# Shaping a Minibinder to a Pseudomonas Gas Vesicle Protein

A tryptophan offered its broad aromatic ring at one end of the binding site on the target, a gas vesicle protein from Pseudomonas. From there the site ran along a helix of hydrophobic and polar side chains to a patch of valine and leucine in a neighbouring loop and strands. All structures and binding effects described here were inferred by computation, not observed in experiments.

Target sequence: MSDNNNLAKQEPAGLAEYDLSKAKDFEWTGRSMDWFLQMLVRQANDLGVEVGITLTIGAGMISGTLISVESYFAQFADEYANSWPQEGREDIRSTFANLGVMTKTTGDDPKLLPPQYIHLKNVNVHAAGGLTCTGLTLWRGTLASVTGFNLGTLS

Starting minibinder, 87 residues: STLKKIIEWLVEYFEGGYYPPELREILDQMEKDGVDVAELFAKLLAAETAEEAIAVLRDFRAEYPDSENAQIFAGLLESTIEAVANN

Folding the sequences together gives this model.
Amino acid sequence: MSDNNNLAKQEPAGLAEYDLSKAKDFEWTGRSMDWFLQMLVRQANDLGVEVGITLTIGAGMISGTLISVESYFAQFADEYANSWPQEGREDIRSTFANLGVMTKTTGDDPKLLPPQYIHLKNVNVHAAGGLTCTGLTLWRGTLASVTGFNLGTLS
Amino acid sequence: STLKKIIEWLVEYFEGGYYPPELREILDQMEKDGVDVAELFAKLLAAETAEEAIAVLRDFRAEYPDSENAQIFAGLLESTIEAVANN
Repeated sequence: MSDNNNLAKQEPAGLAEYDLSKAKDFEWTGRSMDWFLQMLVRQANDLGVEVGITLTIGAGMISGTLISVESYFAQFADEYANSWPQEGREDIRSTFANLGVMTKTTGDDPKLLPPQYIHLKNVNVHAAGGLTCTGLTLWRGTLASVTGFNLGTLS
Repeated sequence: STLKKIIEWLVEYFEGGYYPPELREILDQMEKDGVDVAELFAKLLAAETAEEAIAVLRDFRAEYPDSENAQIFAGLLESTIEAVANN
């Protein structure tokens, strides 16, 4: 009886005892997330490039233009601030626009965490029975909620 | 150009090592297959059009016909370039 299955002893461990490479692998694997979509979202966030995309979410599809988190919050800030009285409008716009800069972690640090959210503009929603909603300027959701995707938009 | 930015981003992404484990396994196997990824990246960085970049990838596939992981990697790069450049 020379060998057991070499079962690793499970211990709660501080960061010094844990392999940081494995921690990064766990975050990238993202339990139900599509790593290829996550990569495309990161590319959009890093470069500001935009691409037409269709997402499968639940029983429906959401179609629009993939944008960066910074572009999303800049446009959100403009649209939200326009509903406010002129006094204070710029403070409101600046506050919400800054969410996009703060969450993007300025600079091109290659150690940024993988994105957990996806942002679209010019959105159409399709559900059972056909097109349900058009004219949405912005949409934000979690990558974990997306069950599939394809490039290109639906109208 | 947008193509240059996309290609530079791809090279930094794979050289920086901050990619998912599935890609790491593909890259490790390509190394065992003797695939020269650095030469591929140098040729991609020199490309001026999407057509030239795709030709570089076609030639790369032809250079390593027996490496399944080289075929997968070239396909990933081509799809990423097309997703942004050609939409």

At the start, Trp9 and Tyr13 of binder helix 1 lay against the target helix. Binder Pro20, Leu23 and Leu76 gathered around target Trp35, while binder Ala83, Val84 and Asn87 reached the hydrophobic patch. Each step introduced one or two mutations into the working design, meaning the best binder so far, and only improvements were carried forward.

## The Trp35 rim and the central helix

Assuming the binder acquired p.Glu22Arg, the complex was predicted to be less stable. Glu22, in binder helix 2, had only grazed target Trp35, and the arginine variant could not be placed reliably. Reversing the charge may have been unfavourable, but the contacts did not explain the loss. Glutamate stayed.

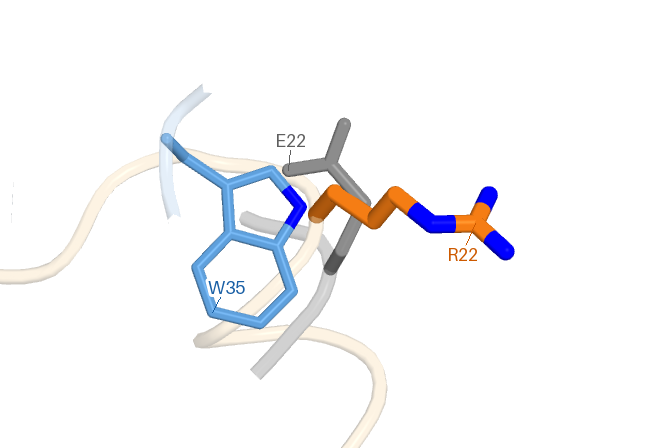
The p.Glu22Arg mutation beside target Trp35, with the old side chain gray, the new one orange and the target blue. Throughout, dashed lines are the polar contacts of just the one model drawn; the discussion ignores those that don't recur across predictions.

The predicted consequence of p.Ile6Val with p.Pro21Asp was greatly strengthened binding. In binder helix 1, Ile6 had brushed target Gln43 and Leu47, whereas the shorter valine settled against Gln43 and Val49. In helix 2, Asp21 gave up the proline's contact with target Asp25. Binder Leu10 also gained target Met39, and binder Ala83 gained target Val51, suggesting closer seating overall. Neither mutation could be credited alone, and both entered the working design.

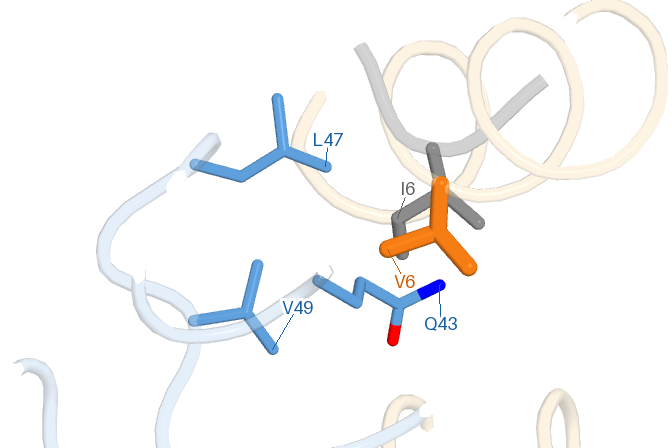
The p.Ile6Val mutation with target Gln43, Leu47 and Val49.

Of the working design and its variant carrying p.Val6Ile and p.Thr80Val, the better predicted binder was the working design. Isoleucine kept target Val49 but lost Gln43. In binder helix 5, replacing the hydroxyl of Thr80 with a methyl moved its packing from target Leu40 to Phe36, and binder Ala83 lost target Val51. Either mutation could have disturbed the fit.

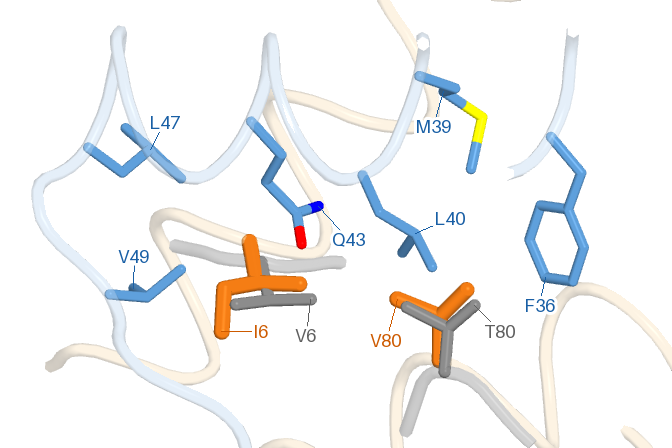
The p.Thr80Val and p.Val6Ile mutations with target Phe36, Leu40, Gln43 and Val49.

After p.Leu10Ile and p.Glu12Gln, both in helix 1, computed affinity roughly held. Leu10 had rested on target Met39, but isoleucine merely skimmed Gln43. Neutral Gln12 lost the salt bridge to target Lys111, while binder Tyr18 gained target Pro110. The lost contacts were perhaps minor, or offset by the new one. Neither mutation was kept.

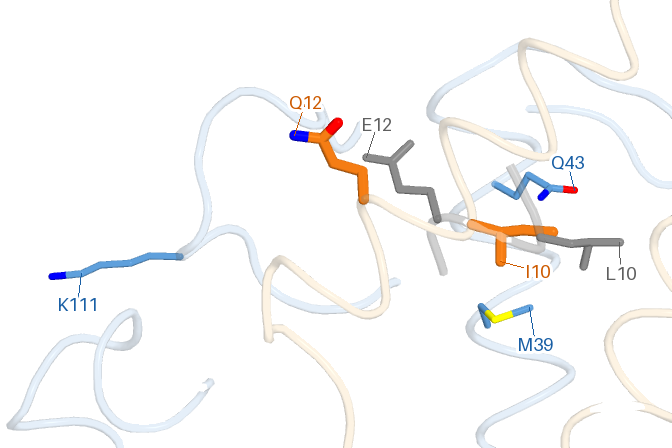
The p.Leu10Ile and p.Glu12Gln mutations with target Met39, Gln43 and Lys111.

Engineered into the working design, p.Leu23Ile and p.Thr80Leu greatly loosened modelled binding. Residue 23, in helix 2, still met target Trp35, and Leu80 reached target Phe36 and Met39 as well as Leu40. However, binder Val6, Leu10 and Ala83 lost target Val49, Met39 and Val51, respectively. The larger leucine may have propped the surfaces apart, gaining local contact at its neighbours' expense.

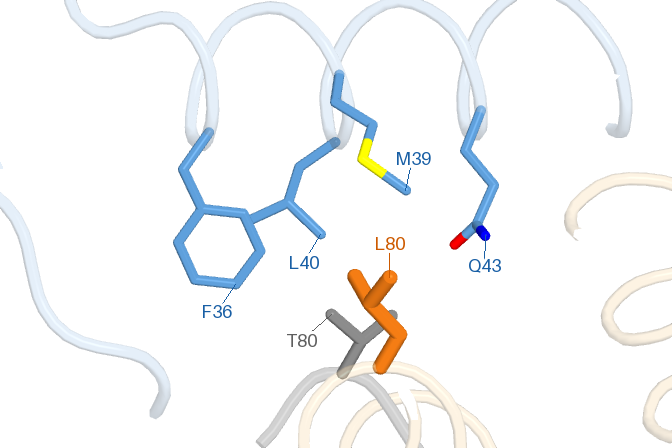
The p.Thr80Leu mutation with target Phe36, Met39, Leu40 and Gln43.

With p.Tyr13Val in the binder, the complex was expected to be far less stable. Tyr13 had lain against target Met39 and Arg42, and the variant had no dependable placement. An aromatic ring suits both the sulfur of methionine and the long side chain of arginine, which a short valine probably could not span. Tyrosine was retained.

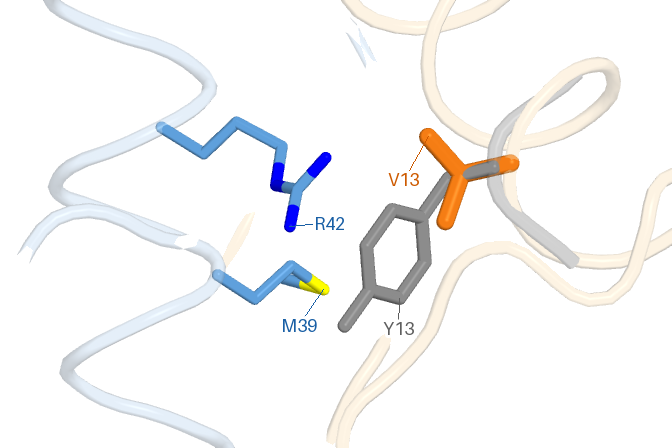
The p.Tyr13Val variant laid onto the earlier design's pose, with target Met39 and Arg42.

The computed consequence of p.Thr2Val with p.Pro20Ala was weakened binding. Residue 2, early in helix 1, grazed target Val49 in either form, and loop residue 20 stayed against target Trp35. The contacts therefore offered no explanation, although losing proline's backbone restraint might have loosened the loop. The pair was set aside.

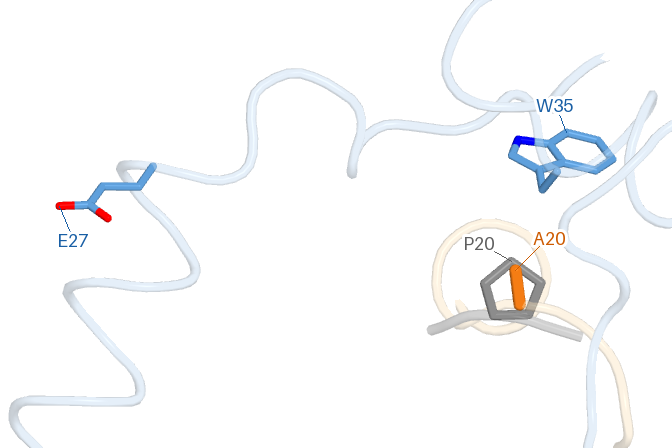
The p.Pro20Ala mutation with target Glu27 and Trp35.

Between the working design and the p.Val6Arg variant, the prediction favoured the working design by a wide margin. Val6 had fitted against target Gln43 and Val49, whereas no convincing complex emerged with arginine. A long, charged side chain was probably hard to accommodate in this partly hydrophobic space.

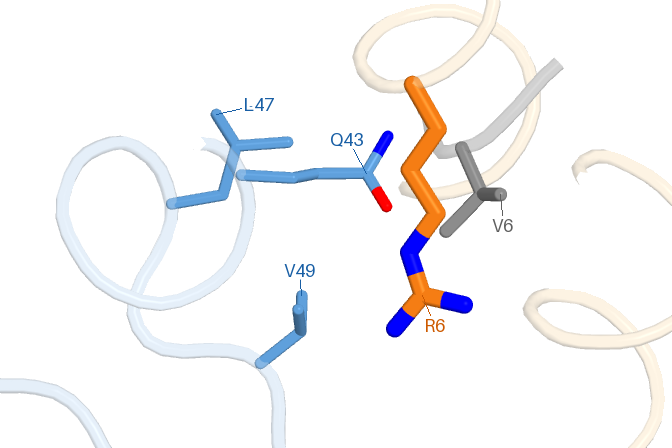
The p.Val6Arg mutation with target Gln43, Leu47 and Val49.

## The aromatic contacts of helix 1 and their neighbours

As a result of p.Glu12Asn and p.Ile26Met, predicted affinity increased. Asn12 gave up the salt bridge to target Lys111. In binder helix 2, Ile26 had made no lasting contact, but the longer, flexible methionine reached target Trp35. Binder Phe14 also gained that ring, and binder Tyr18 gained target Pro110. Fuller enclosure of the tryptophan was a plausible cause, though neither mutation was tested alone. Both joined the working design.

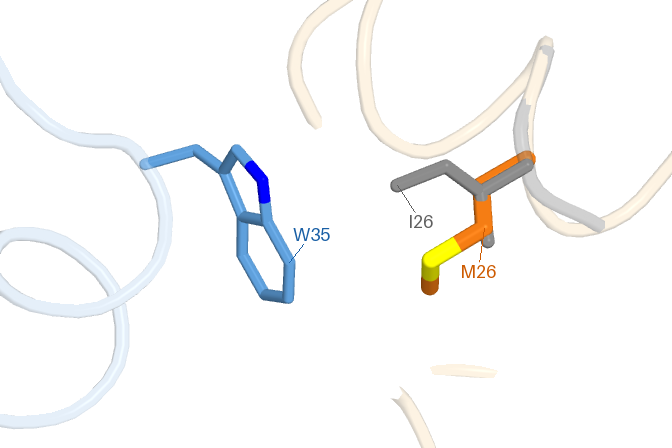
The p.Ile26Met mutation beside target Trp35, with the old binder laid onto the new pose.

Introduced together, p.Trp9Asn and p.Leu23Val sharply loosened predicted binding. Binder Trp9 had spread across target Met39, Arg42, Gln43, Asp46 and Leu47 and formed a hydrogen bond to Asp46, while binder Leu23 had met target Trp35. The variant could not be positioned with confidence. Asparagine can donate a hydrogen bond but lacks the indole's broad surface, a likely cost that could not be separated from the effect of valine.

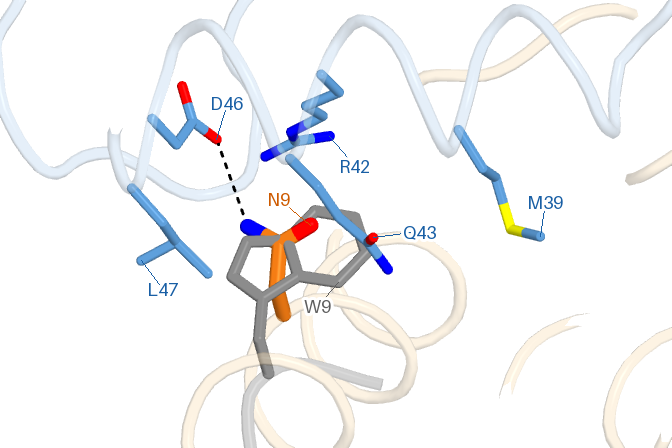
The p.Trp9Asn mutation with target Met39, Arg42, Gln43, Asp46 and Leu47.

## Helix 5 and the hydrophobic patch

Assuming the binder acquired p.Phe14Val and p.Thr80Ser, the modelled complex was far less stable. Phe14, in helix 1, had covered target Trp35 and Met39, and valine held neither. Serine, lacking threonine's methyl, traded packing against target Leu40 for glancing contact with Leu40 and Gln43. Binder Val6 also lost target Val49. Both mutations removed nonpolar surface and probably left the interface underfilled.

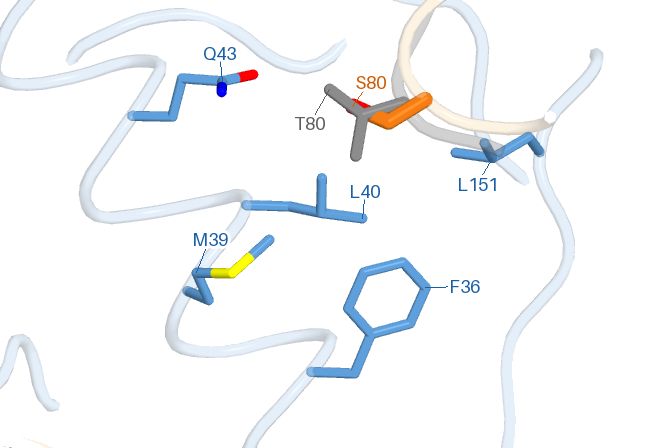
The p.Thr80Ser mutation with target Phe36, Met39, Leu40, Gln43 and Leu151.

The expected consequence of p.Leu76Val with p.Ser79Phe, both in helix 5, was much weaker binding. Residue 76 still met target Trp35 and Phe36. Ser79 had scarcely reached target Leu151, whereas phenylalanine pressed against both Leu151 and Phe36. The binder shifted, and its Val6, Phe14 and Ala83 lost target Val49, Trp35 and Val51, respectively. The new ring may have acted as a wedge, although shortening residue 76 could also have contributed.

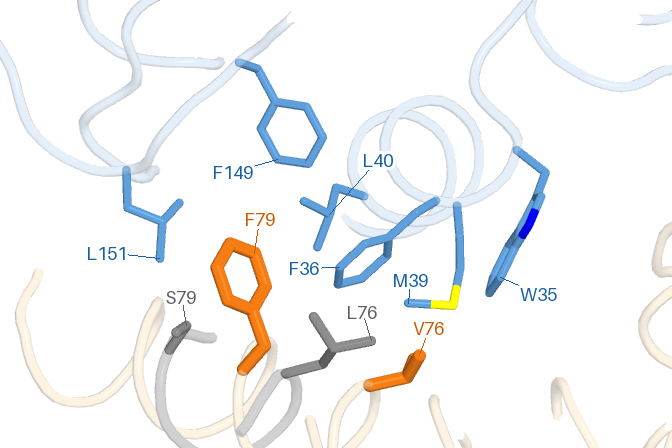
The p.Leu76Val and p.Ser79Phe mutations with target Trp35, Phe36, Phe149 and Leu151.

Of the working design and the variant carrying p.Asp28Val and p.Ala83Gly, the working design was by far the better predicted binder. Residue 28, in helix 2, made no persistent contact in either form. Ala83 had nestled against target Val51 and Leu151, which glycine hardly reached. Binder Val84 gained target Val51, but binder Val6 lost target Val49. Glycine may have cost both packing and helix stability, though an effect of Val28 was not excluded.

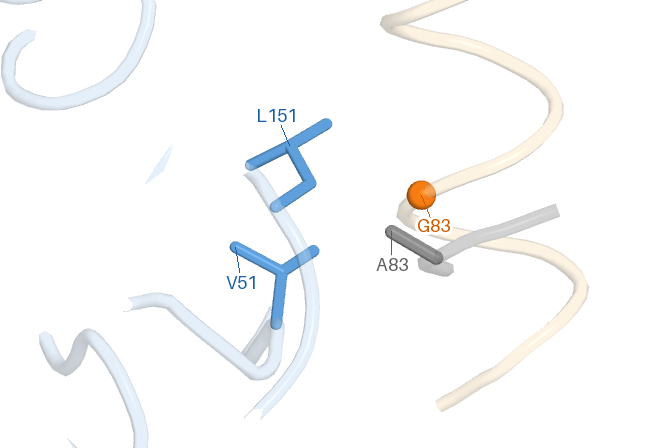
The p.Ala83Gly mutation with target Val51 and Leu151.

## The binder loop and the helices around the site

Following p.Tyr18Phe and p.Arg24Pro, modelled affinity was about unchanged. In the binder loop, Tyr18 had contacted target Pro110 and Lys111 and made a backbone hydrogen bond with Arg42, while phenylalanine kept only Lys111. Residue 24, in helix 2, had no steady partner before or after. These loop contacts seemed to contribute little, and the working design stood.

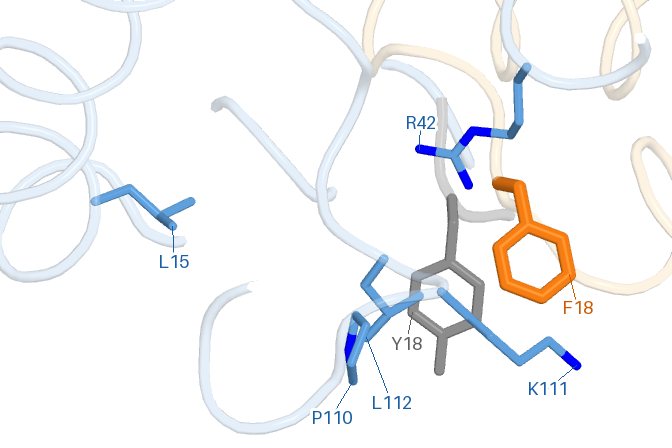
The p.Tyr18Phe mutation with target Arg42, Pro110 and Lys111.

Engineered into the working design, p.Leu23Ala tightened predicted binding. Alanine still lay against target Trp35, and binder Glu22 now packed there too. A small, helix-favouring side chain may have let helix 2 settle closer to the ring. The bulkier, beta-branched isoleucine and valine had appeared only in losing pairs, so their own effects were unknown. Ala23 was carried forward.

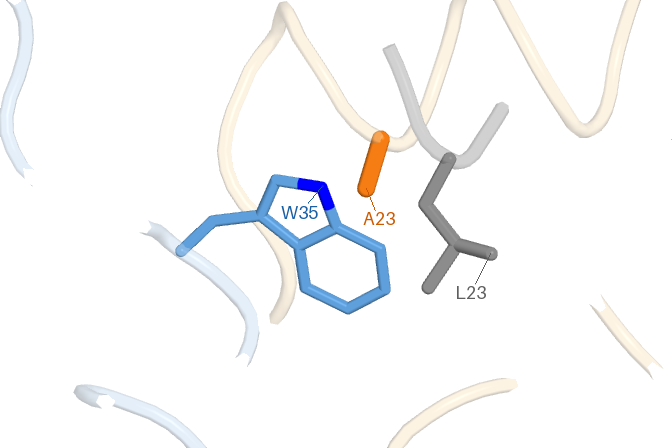
The p.Leu23Ala mutation beside target Trp35.

Once the binder acquired p.Val6Tyr and p.Thr80Trp, the complex was computed to be far less stable. Tyr6 kept target Val49 and exchanged Gln43 for Leu47. Trp80 kept target Leu40 and added packing and a hydrogen bond with Gln43. Yet binder Leu10, Ala83 and Val84 lost target Met39, Val51 and Val49, respectively. The large rings probably held the surrounding surfaces apart.

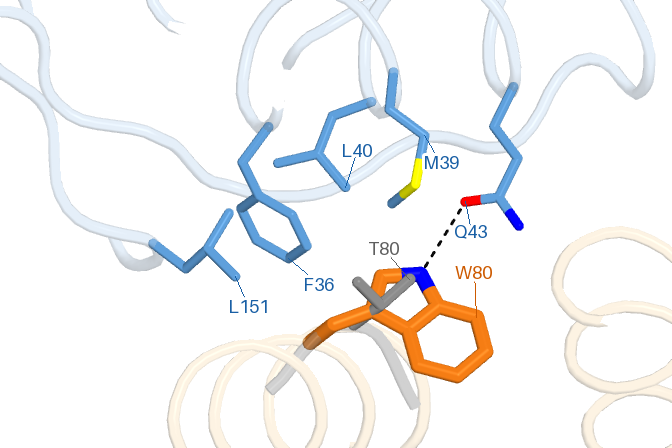
The p.Thr80Trp mutation with target Phe36, Met39, Leu40, Gln43 and Leu151.

The predicted consequence of p.Glu22Gln with p.Asn69Ser was essentially preserved binding. Gln22 touched target Trp35 more lightly than glutamate had, and residue 69, in helix 5, made no sustained contact either way. A negative charge at binder position 22 thus appeared dispensable, even though arginine had fared worse there. Neither mutation was adopted.

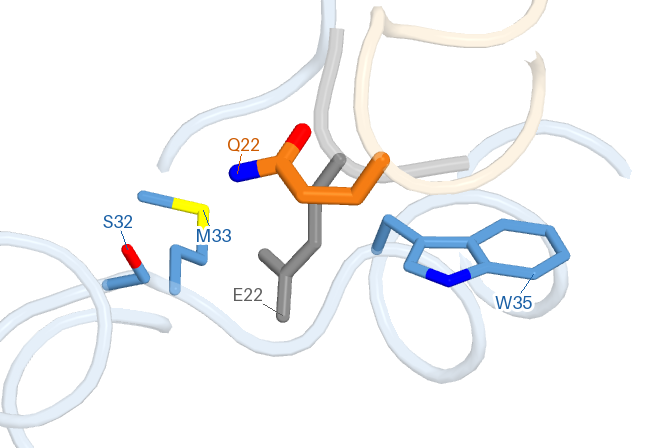
The p.Glu22Gln mutation with target Ser32, Met33 and Trp35.

Of the working design and the p.Gly16Tyr variant, neither was clearly the better predicted binder. Gly16, near the end of helix 1, had skimmed target Lys111, whereas tyrosine found no stable partner, and binder Val6 lost target Gln43. The ring presumably lay outside the interface. Glycine remained.

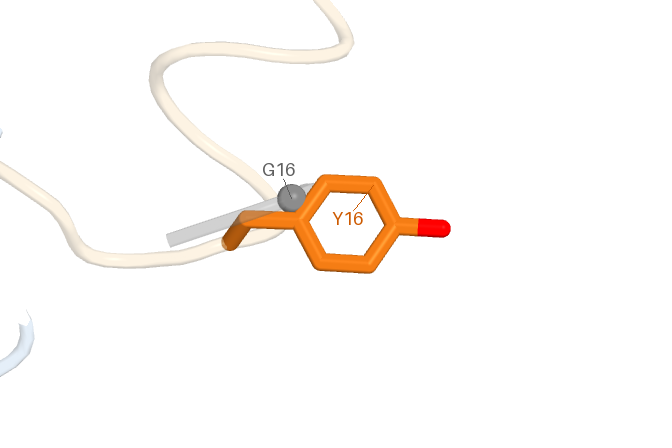
The p.Gly16Tyr mutation, with no target residue close enough to be drawn.

## The whole interface

The best design of the series carried p.Ile6Val, p.Glu12Asn, p.Pro21Asp, p.Leu23Ala and p.Ile26Met, and was predicted to bind far better than the start, with a confidently modelled interface.

Final sequence: STLKKVIEWLVNYFEGGYYPDEAREMLDQMEKDGVDVAELFAKLLAAETAEEAIAVLRDFRAEYPDSENAQIFAGLLESTIEAVANN

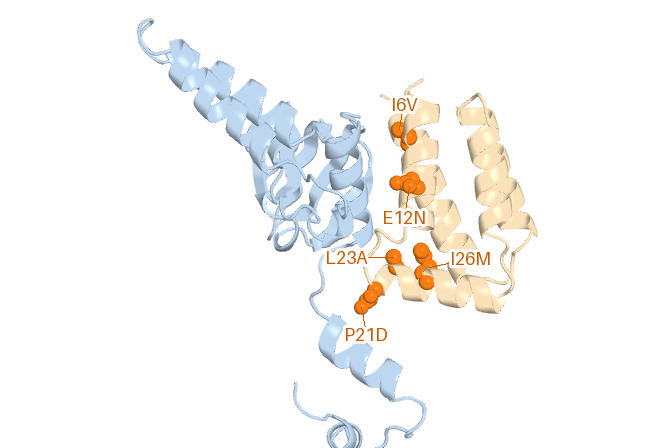
The final complex, with the target pale blue, the binder pale orange and side chains that differ from the start as orange spheres.

Along the target helix, the predictions favoured broad aromatic side chains from the binder: Trp9 with its hydrogen bond to target Asp46, Tyr13 over target Met39 and Arg42, and Phe14 across target Trp35 and Met39. Of these, only Tyr13 was tested alone. Around target Trp35 they favoured a close enclosure by binder Pro20, Glu22, a small Ala23, a flexible Met26 and Leu76.

Toward the hydrophobic patch they favoured compact binder residues, with Val6 against target Gln43 and Val49, Thr80 against target Leu40, and Ala83 against target Val51 and Leu151. Much of that evidence came from paired mutations. Binder positions 12, 16 and 18 appeared tolerant, and the salt bridge to target Lys111 seemed unnecessary.

The predictions argued against shrinking the helix 1 aromatics, placing arginine at binder position 6 or 22, trimming position 80 or 83, and adding bulk at 6, 79 or 80. Larger side chains on helix 5 repeatedly made new contacts while established ones disappeared, so the favoured binder was one that kept the whole surface seated at once.